# Mutations in an antibody Fv directed at MopA

The target was the molybdenum-pterin-binding protein MopA: MTRTRHERPTFQLRLVADRDVVLGPGKIDLLAAIAREGSITAASRALNMSYKKAWQLIETMNRHFPSEVIATSTGGSTRGGAELTSLGEELLARYRAIERRLDPEACDDARALLALMAGEA

The starting binder was an antibody Fv: VH: QVQLVQSGAEVKKPGASVKVSCKASGYTFTDYFINWMRQAPGQGLEWMGWIFSLDGLTTYADKFQGRVTFTLDTSISTAYMELSRLRSDDTAVYYCARPLLPYAPGHGLAIWGQGTLVTVSS VL: DVVMTQSPLSLPVTLGQPASISCRSSQSLLGYLGKTYFHWYLQKPGQSPQLLIYEASNRASGVPDRFSGSGSGTDFTLKISRVEAEDVGVYYCMQSYRSPRTFGQGTKLEIK

Here is the predicted structure of the unmutated complex.
């Protein structure tokens, strides 16, 4: 779900189930930011999204997998820490691997589709 | 054959930085995580974090957050660990290691580098 | 952090006799799809650690069948049916379920 203007044609990968976008660029960017930053607050700030929006994305993912995609620190912490669960780590890694396979530098069909588009001078 | 070969031993003063290299061969470097551990003399193993070789995403153990940086040069299948503001208690053998399976960092560490001794002394 | 507690920490064994090392985690290591994120390593004198057992019970490639691992949840055991001279070293358990990954303190196995 992006409304960003794209300077060049690009492919976006989405995993959909029921009426949800289960995984997509926004959700994977959030998982990556949580892994880097160690908290949902810092991750949401880095992505310029609200904390509430970040939790909504996490909850959508959690509904579609057998366990939670992130783990939070709860005991005694002044501020909640967060990390990816083993499931979250594998989801991120597998999604990125699929994205690499779709890269026009690695995928002849992707390159061929882009070549069919009207060119710019 | 699959292997990880690390850079040689280093002697450093407190306050300095060290950068250890880990060169991979015999497998597709970008399919795997690289984990970093250390072992102080006579002590057990301590995990420092991982880097995913595909996209450079990192996770650091909290103890090292702010002092350690993992980087990659994928053109030569090499991972790097840099530890800054060294203290005498950073004296240890530093290891890189790769999990058994691609894309799954939660598996056992099947391939280990030979270790790099970093000595920090005043 | 998940705490990994090994017992014993020192294990003198007569050559040819069985040995057993236990490891307890402070929380369950059973993950999604029924996998157990628990592993055993051997560090022989002067060497890097080597993977012995992954996912609690699977021998890594090249590991002799006298090594076996068992357990689930929080309690894990490594057994050596007949100790050989080449088995000398420090044995570590490790969990890979949570960040940070953590190791047990190590069990030093020696021939007496």
């Amino acid at each position: 779900m992006t409304r960003t203007r794209h300077e060049r044609p690009t492919f976006q990968l989405r995993l959909v189930a029921d009426r949800d976008v289960v995984l997509g660029p926004g959700k994977i960017d959030l998982l990556a930011a949580i892994a880097r930053e160690g908290s949902i607050t810092a991750a949401s700030r880095a992505l310029n999204m609200s904390y509430k929006k970040a939790w909504q994305l996490i909850e959508t993912m959690n509904r579609h997998f057998p366990s939670e995609v992130i783990a939070t620190s709860t005991g005694g912490s002044t501020r909640g820490g967060a990390e990816l669960t083993s499931l979250g780590e594998e989801l991120l890694a597998r999604y990125r691997a699929i994205e690499r396979r779709l890269d026009p530098e690695a995928c002849d069909d992707a390159r061929a589709l882009l070549a069919l588009m009207a060119g710019e001078a | 054959q699959v292997q990880l070969v690390q850079s040689g031993a280093e002697v450093k003063k407190p306050g300095a930085s060290v950068k250890v290299s880990c060169k991979a061969s015999g497998y597709t470097f970008t399919d795997y995580f690289i984990n970093w551990m250390r072992q102080a003399p006579g002590q057990g193993l301590e995990w420092m974090g991982w880097i995913f070789s595909l996209d450079g995403l990192t996770t650091y153990a909290d103890k090292f957050q702010g002092r350690v940086t993992f980087t990659l040069d994928t053109s030569i299948s090499t991972a790097y660990m840099e530890l800054s503001r060294l203290r005498s208690d950073d004296t240890a053998v530093y290891y890189c290691a790769r999990p058994l399976l691609p894309y799954a960092p939660g598996h056992g560490l099947a391939i280990w580098g030979q270790g790099t001794l970093v000595t920090v002394s005043s | 952090d998940v705490v990994m507690t090994q017992s014993p920490l020192s294990l003198p064994v007569t050559l040819g006799q069985p040995a057993s090392i236990s490891c307890r985690s402070s929380q369950s290591l059973l993950g999604y799809l029924g996998k157990t994120y628990f592993h055993w390593y051997l560090q022989k004198p002067g060497q890097s650690p080597q993977l012995l057992i992954y996912e609690a019970s699977n021998r890594a490639s090249g590991v002799p069948d006298r090594f076996s691992g068992s357990g689930s949840g929080t309690d894990f055991t490594l057994k050596i049916s007949r100790v050989e001279a080449e088995d000398v070293g420090v044995y570590y358990c490790m969990q890979s379920y949570r960040s940070p990954r953590t190791f047990g303190q190590g069990t030093k196995l020696e021939i007496k």

The site centred on the target helix spanning Ser86 to Arg100, flanked by a strand carrying Glu83 and a second helix carrying Ala32, Ala35 and Arg36. Numbering is sequential along each chain, not by an antibody scheme. Each candidate was compared with its parent, the best design at that point. All structures and outcomes were computed, not measured.

## Heavy-chain L54Q and light-chain Y97T

Heavy-chain L54Q and light-chain Y97T were examined together, and predicted binding was greatly diminished. Heavy-chain Leu54 had rested against target Arg96 and Arg100, while the backbone of light-chain Tyr97 hydrogen-bonded to target Ser86. No reliable pose emerged, and the loss could not be assigned to either mutation.

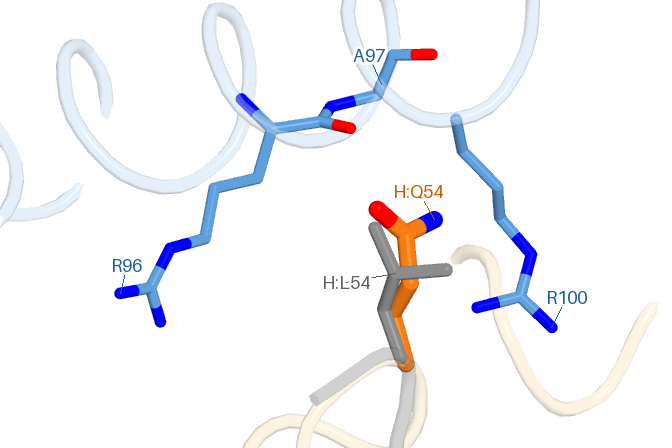
Heavy-chain L54Q beside target Arg96, Ala97 and Arg100, with the old side chain gray, the new one orange and target residues blue. Only one of the repeated predictions is pictured each time, with dashes for its possible hydrogen bonds; some don't hold up in repeat predictions, and the text doesn't count them.

## Heavy-chain W50Y and F52Q

Heavy-chain W50Y with F52Q was predicted to make a far poorer binder. In the parent, heavy-chain Trp50 lay against target Glu89, and heavy-chain Phe52 covered target Ala93. The candidate could not be placed confidently, perhaps because the pair removed too much aromatic surface.

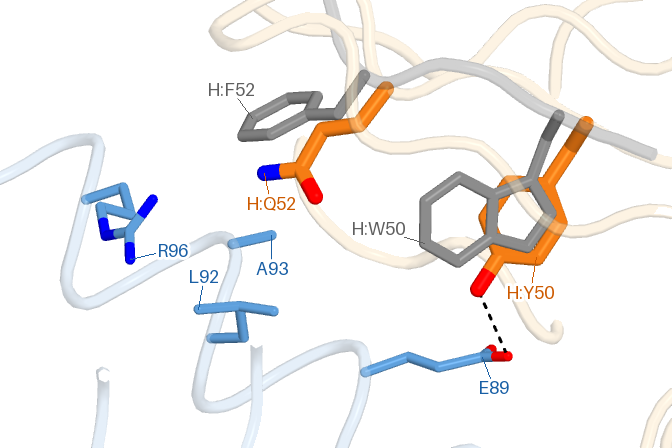
Heavy-chain W50Y and F52Q with target Glu89, Leu92, Ala93 and Arg96.

## Heavy-chain D55S

As modelled, the heavy-chain D55S candidate engaged MopA far less strongly than the parent did. Heavy-chain Asp55 had formed a salt bridge with target Arg96, which neutral serine cannot reproduce. That loss was the likely cause, although the new pose was uncertain.

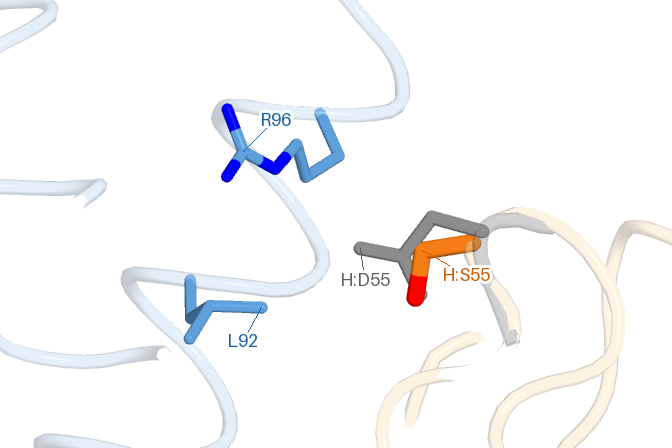
Heavy-chain D55S, laid onto the parent's pose, near target Leu92 and Arg96.

## Heavy-chain L54G and light-chain S96A

Modelling suggested that heavy-chain L54G with light-chain S96A severely hindered recognition, leaving no dependable pose. Glycine removed the side chain lying along target Arg96 and Arg100, whereas light-chain Ser96 had only grazed target Ser86. The leucine thus seemed the costlier loss, but it was never mutated alone.

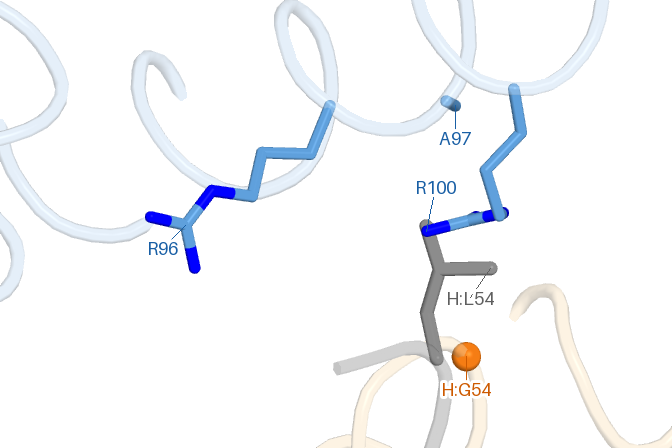
Heavy-chain L54G opposite target Arg96, Ala97 and Arg100.

## Light-chain Y97E

When light-chain Y97E was examined, predicted binding was enhanced. The tyrosine had hydrogen-bonded to target Ser86 through its backbone, whereas glutamate did so through its side chain. A carboxylate is a good hydrogen-bond acceptor and plausibly suited this serine at the start of the helix. This candidate became the parent.

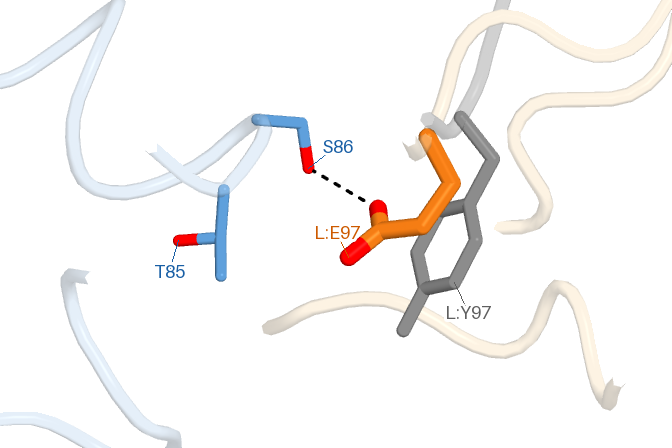
Light-chain Y97E beside target Thr85 and Ser86.

## Light-chain K35H and Y37Q

Light-chain K35H with Y37Q was predicted to leave binding about unchanged. Light-chain Lys35 had merely brushed target Glu90, and histidine made no steady contact. Glutamine sat against target Ser86 as light-chain Tyr37 had, suggesting that this contact did not require a ring. The parent was retained.

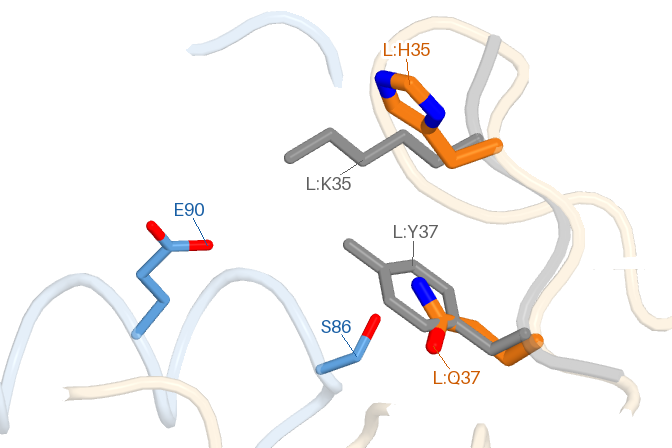
Light-chain K35H and Y37Q with target Ser86 and Glu90.

## Heavy-chain D55Q and L57R

The candidate carrying heavy-chain D55Q and L57R was computed to engage MopA far more weakly, and its pose was unreliable. One mutation removed the charge paired with target Arg96. The other put a long cation where leucine had nestled among target Ala32, Ala35, Arg36 and Leu92. Either could have been damaging.

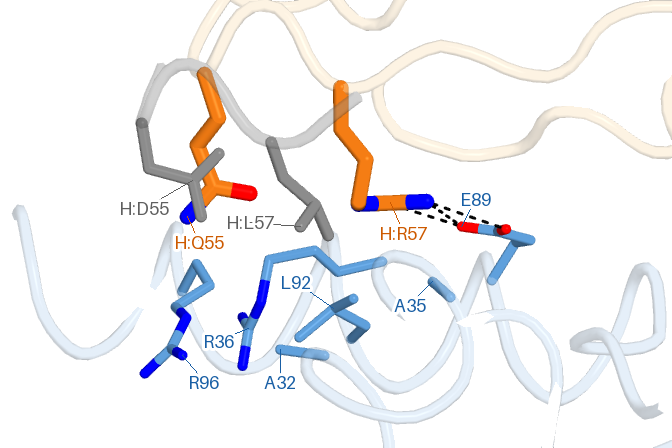
Heavy-chain D55Q and L57R with target Ala32, Ala35, Arg36, Glu89, Leu92 and Arg96.

## Heavy-chain S53V and light-chain Y37F

Modelling suggested that heavy-chain S53V with light-chain Y37F enhanced recognition, and both were carried forward. Neither residue at heavy-chain position 53 touched MopA steadily, and light-chain Phe37 kept the tyrosine's contact with target Ser86. Elsewhere, heavy-chain Ala104 came to rest on target Glu90. The less polar side chains may have subtly repositioned the loops, but neither could be credited individually.

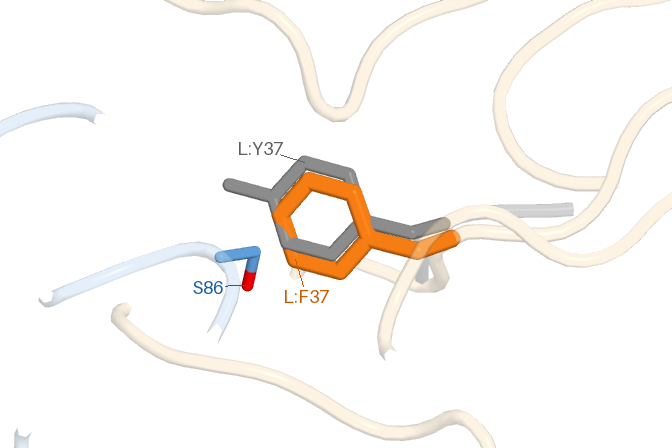
Light-chain Y37F beside target Ser86.

## Heavy-chain Y103D

With heavy-chain Y103D, predicted binding was sharply diminished. The tyrosine had covered target Ala93, Arg94 and Ala97, which aspartate scarcely reached. Other contacts also lapsed, including the hydrogen bond from heavy-chain Trp50 to target Glu89. A short, charged side chain was probably a poor match for this alanine-rich surface.

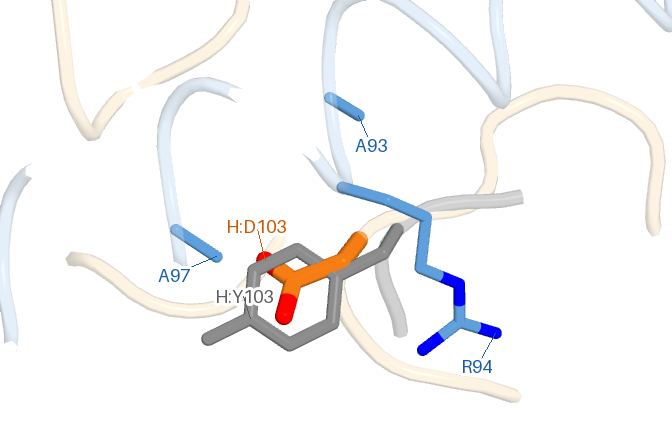
Heavy-chain Y103D facing target Ala93, Arg94 and Ala97.

## Heavy-chain W50K

Heavy-chain W50K was predicted to yield a poorer binder. Tryptophan had both packed against and hydrogen-bonded to target Glu89, whereas lysine formed a salt bridge with it. Although some contacts appeared elsewhere, heavy-chain Phe33 left target Ala93, and heavy-chain Leu57 left target Ala32 and Leu92. Charge pairing apparently could not compensate for the lost packing.

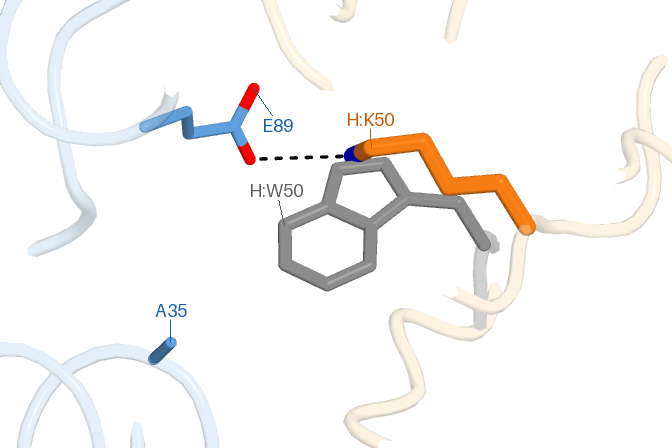
Heavy-chain W50K with target Ala35 and Glu89.

## Heavy-chain F52V

In the predictions, the heavy-chain F52V candidate engaged MopA much less strongly than its parent and adopted no convincing pose. Valine is hydrophobic but much shorter than the phenylalanine that had covered target Ala93, so the ring's reach or shape probably mattered. This was consistent with the earlier candidate containing heavy-chain F52Q.

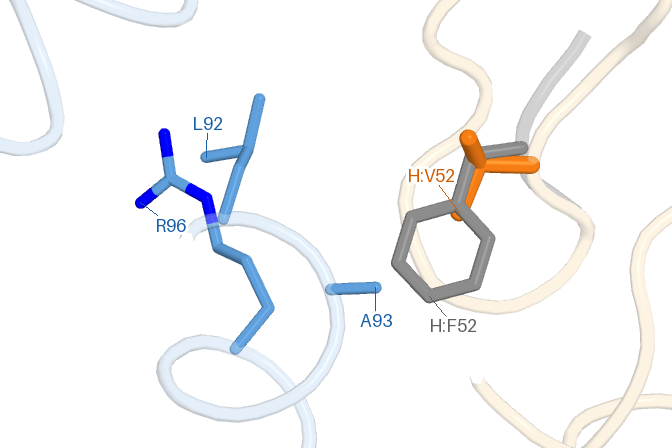
Heavy-chain F52V opposite target Leu92, Ala93 and Arg96.

## Heavy-chain D55Q

Modelling indicated that heavy-chain D55Q alone greatly hindered recognition. Glutamine still touched target Arg96, but the salt bridge was gone, as was some packing against target Glu83 and Glu90. Since serine had also fared badly, the negative charge appeared to be the important property.

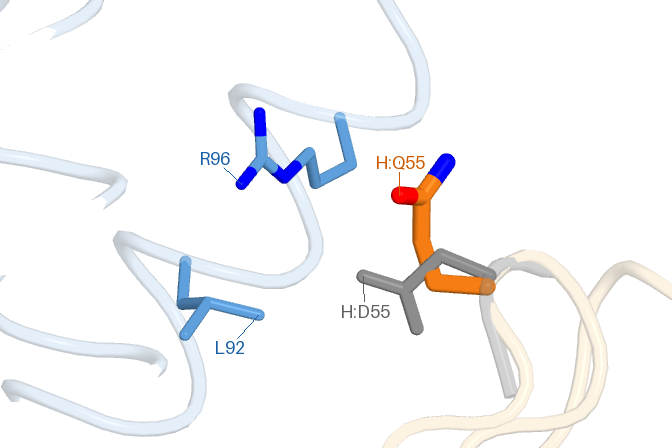
Heavy-chain D55Q near target Leu92 and Arg96.

## Heavy-chain P102W

When heavy-chain P102W was examined, computed binding was diminished. Proline had only skimmed target Arg94, whereas tryptophan lay against both that residue and target Ala97. Heavy-chain Phe52 also gained contacts, while heavy-chain Ala104 parted from target Glu90. These changes did not readily explain the decline.

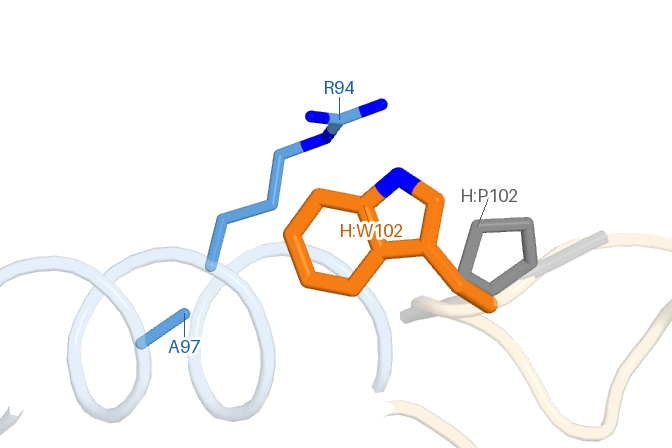
Heavy-chain P102W beside target Arg94 and Ala97.

## Light-chain Y32N

Light-chain Y32N was predicted to leave the Fv a weaker binder. The tyrosine had spanned target Ser86, Leu87 and Glu90, hydrogen-bonding to the last, whereas asparagine met target Pro66 instead. The smaller residue was presumably too short to supply both the packing and the hydrogen bond.

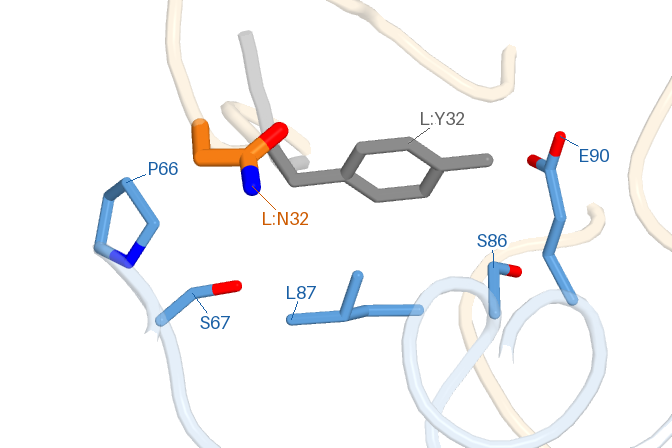
Light-chain Y32N with target Pro66, Ser67, Ser86, Leu87 and Glu90.

## Heavy-chain W50R and T59F

The candidate with heavy-chain W50R and T59F was modelled as engaging MopA far less strongly. Arginine, like lysine before it, formed a salt bridge with target Glu89, and heavy-chain Leu57 again lost target Leu92. Phenylalanine gave up threonine's hydrogen bond to the backbone of target Ala35 for a glancing contact with target Glu83. The two effects could not be separated.

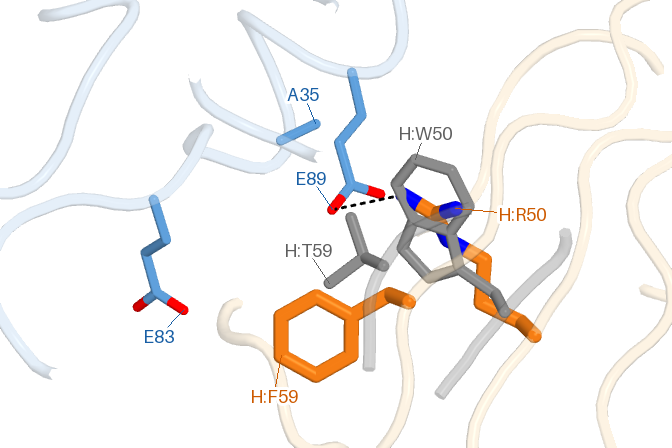
Heavy-chain W50R and T59F with target Ala35, Glu83 and Glu89.

## Light-chain P100R

Modelling suggested that light-chain P100R enhanced recognition. Proline had hardly met target Glu83, but arginine packed against it, formed a salt bridge and added a hydrogen bond through its backbone, where proline has no amide hydrogen. Light-chain Ser99 also gained hydrogen bonds to target Leu84 and Glu89. Both the charge and a freer backbone may have contributed, and this candidate became the parent.

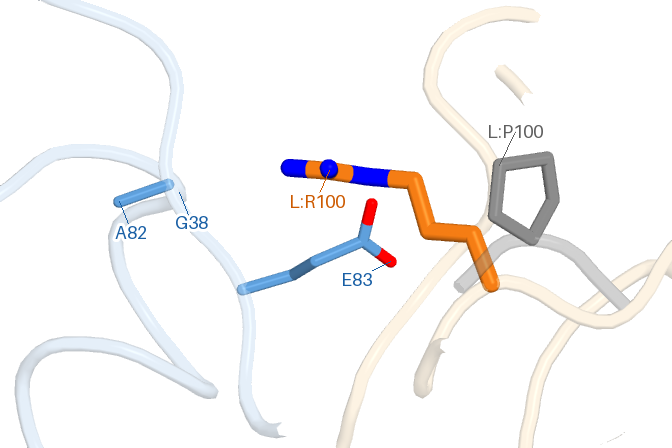
Light-chain P100R near target Gly38, Ala82 and Glu83.

## Heavy-chain Y103H

With heavy-chain Y103H, predicted binding was essentially unaffected, and the parent was kept. Histidine covered target Ala93, Arg94 and Ala97 as tyrosine had. Set beside the aspartate result, this suggested that a flat ring mattered more than the tyrosine hydroxyl.

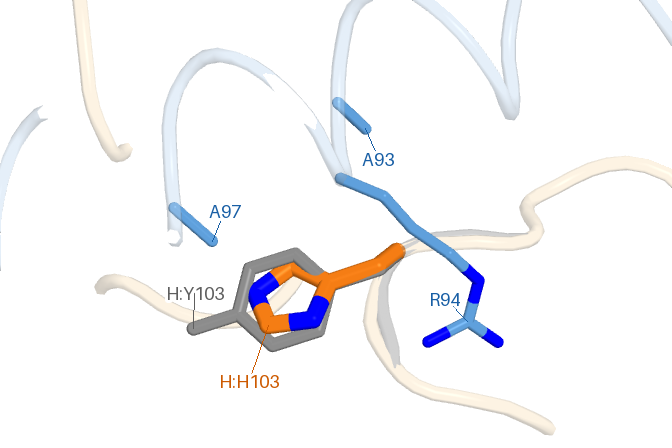
Heavy-chain Y103H facing target Ala93, Arg94 and Ala97.

## The resulting design and the preferences of the site

The best design combined heavy-chain S53V with light-chain Y37F, Y97E and P100R. It ranked far above the starting Fv, and its interface was predicted with confidence.

Its sequence was: VH: QVQLVQSGAEVKKPGASVKVSCKASGYTFTDYFINWMRQAPGQGLEWMGWIFVLDGLTTYADKFQGRVTFTLDTSISTAYMELSRLRSDDTAVYYCARPLLPYAPGHGLAIWGQGTLVTVSS VL: DVVMTQSPLSLPVTLGQPASISCRSSQSLLGYLGKTFFHWYLQKPGQSPQLLIYEASNRASGVPDRFSGSGSGTDFTLKISRVEAEDVGVYYCMQSERSRRTFGQGTKLEIK

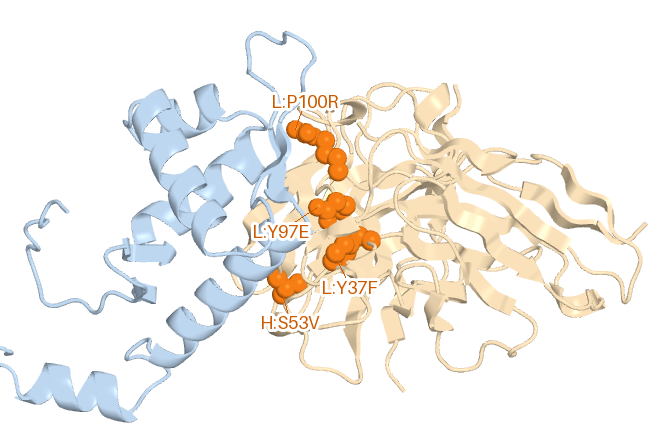
The whole final complex, with the target pale blue, the binder pale orange and side chains that differ from the start as orange spheres.

In the heavy chain, the predictions favored rings over the alanine-rich face of the target helix, namely Phe52 and either Tyr103 or His103. They also favored Trp50 against target Glu89 and a negatively charged Asp55 opposite target Arg96. Heavy-chain Leu54 and Leu57 seemed worth keeping for their nonpolar packing, and Thr59 for its hydrogen bond, although each was altered only alongside another mutation.

In the light chain, they favored Tyr32 reaching target Glu90, the acceptor Glu97 at target Ser86 and the cation Arg100 at target Glu83. Light-chain Phe37 and heavy-chain Val53 were supported only as a pair. The predictions argued against neutralizing heavy-chain Asp55, placing tryptophan at heavy-chain position 102, or exchanging the rings at heavy-chain positions 50, 52 and 103 and light-chain position 32 for non-aromatic side chains, even where a new salt bridge resulted.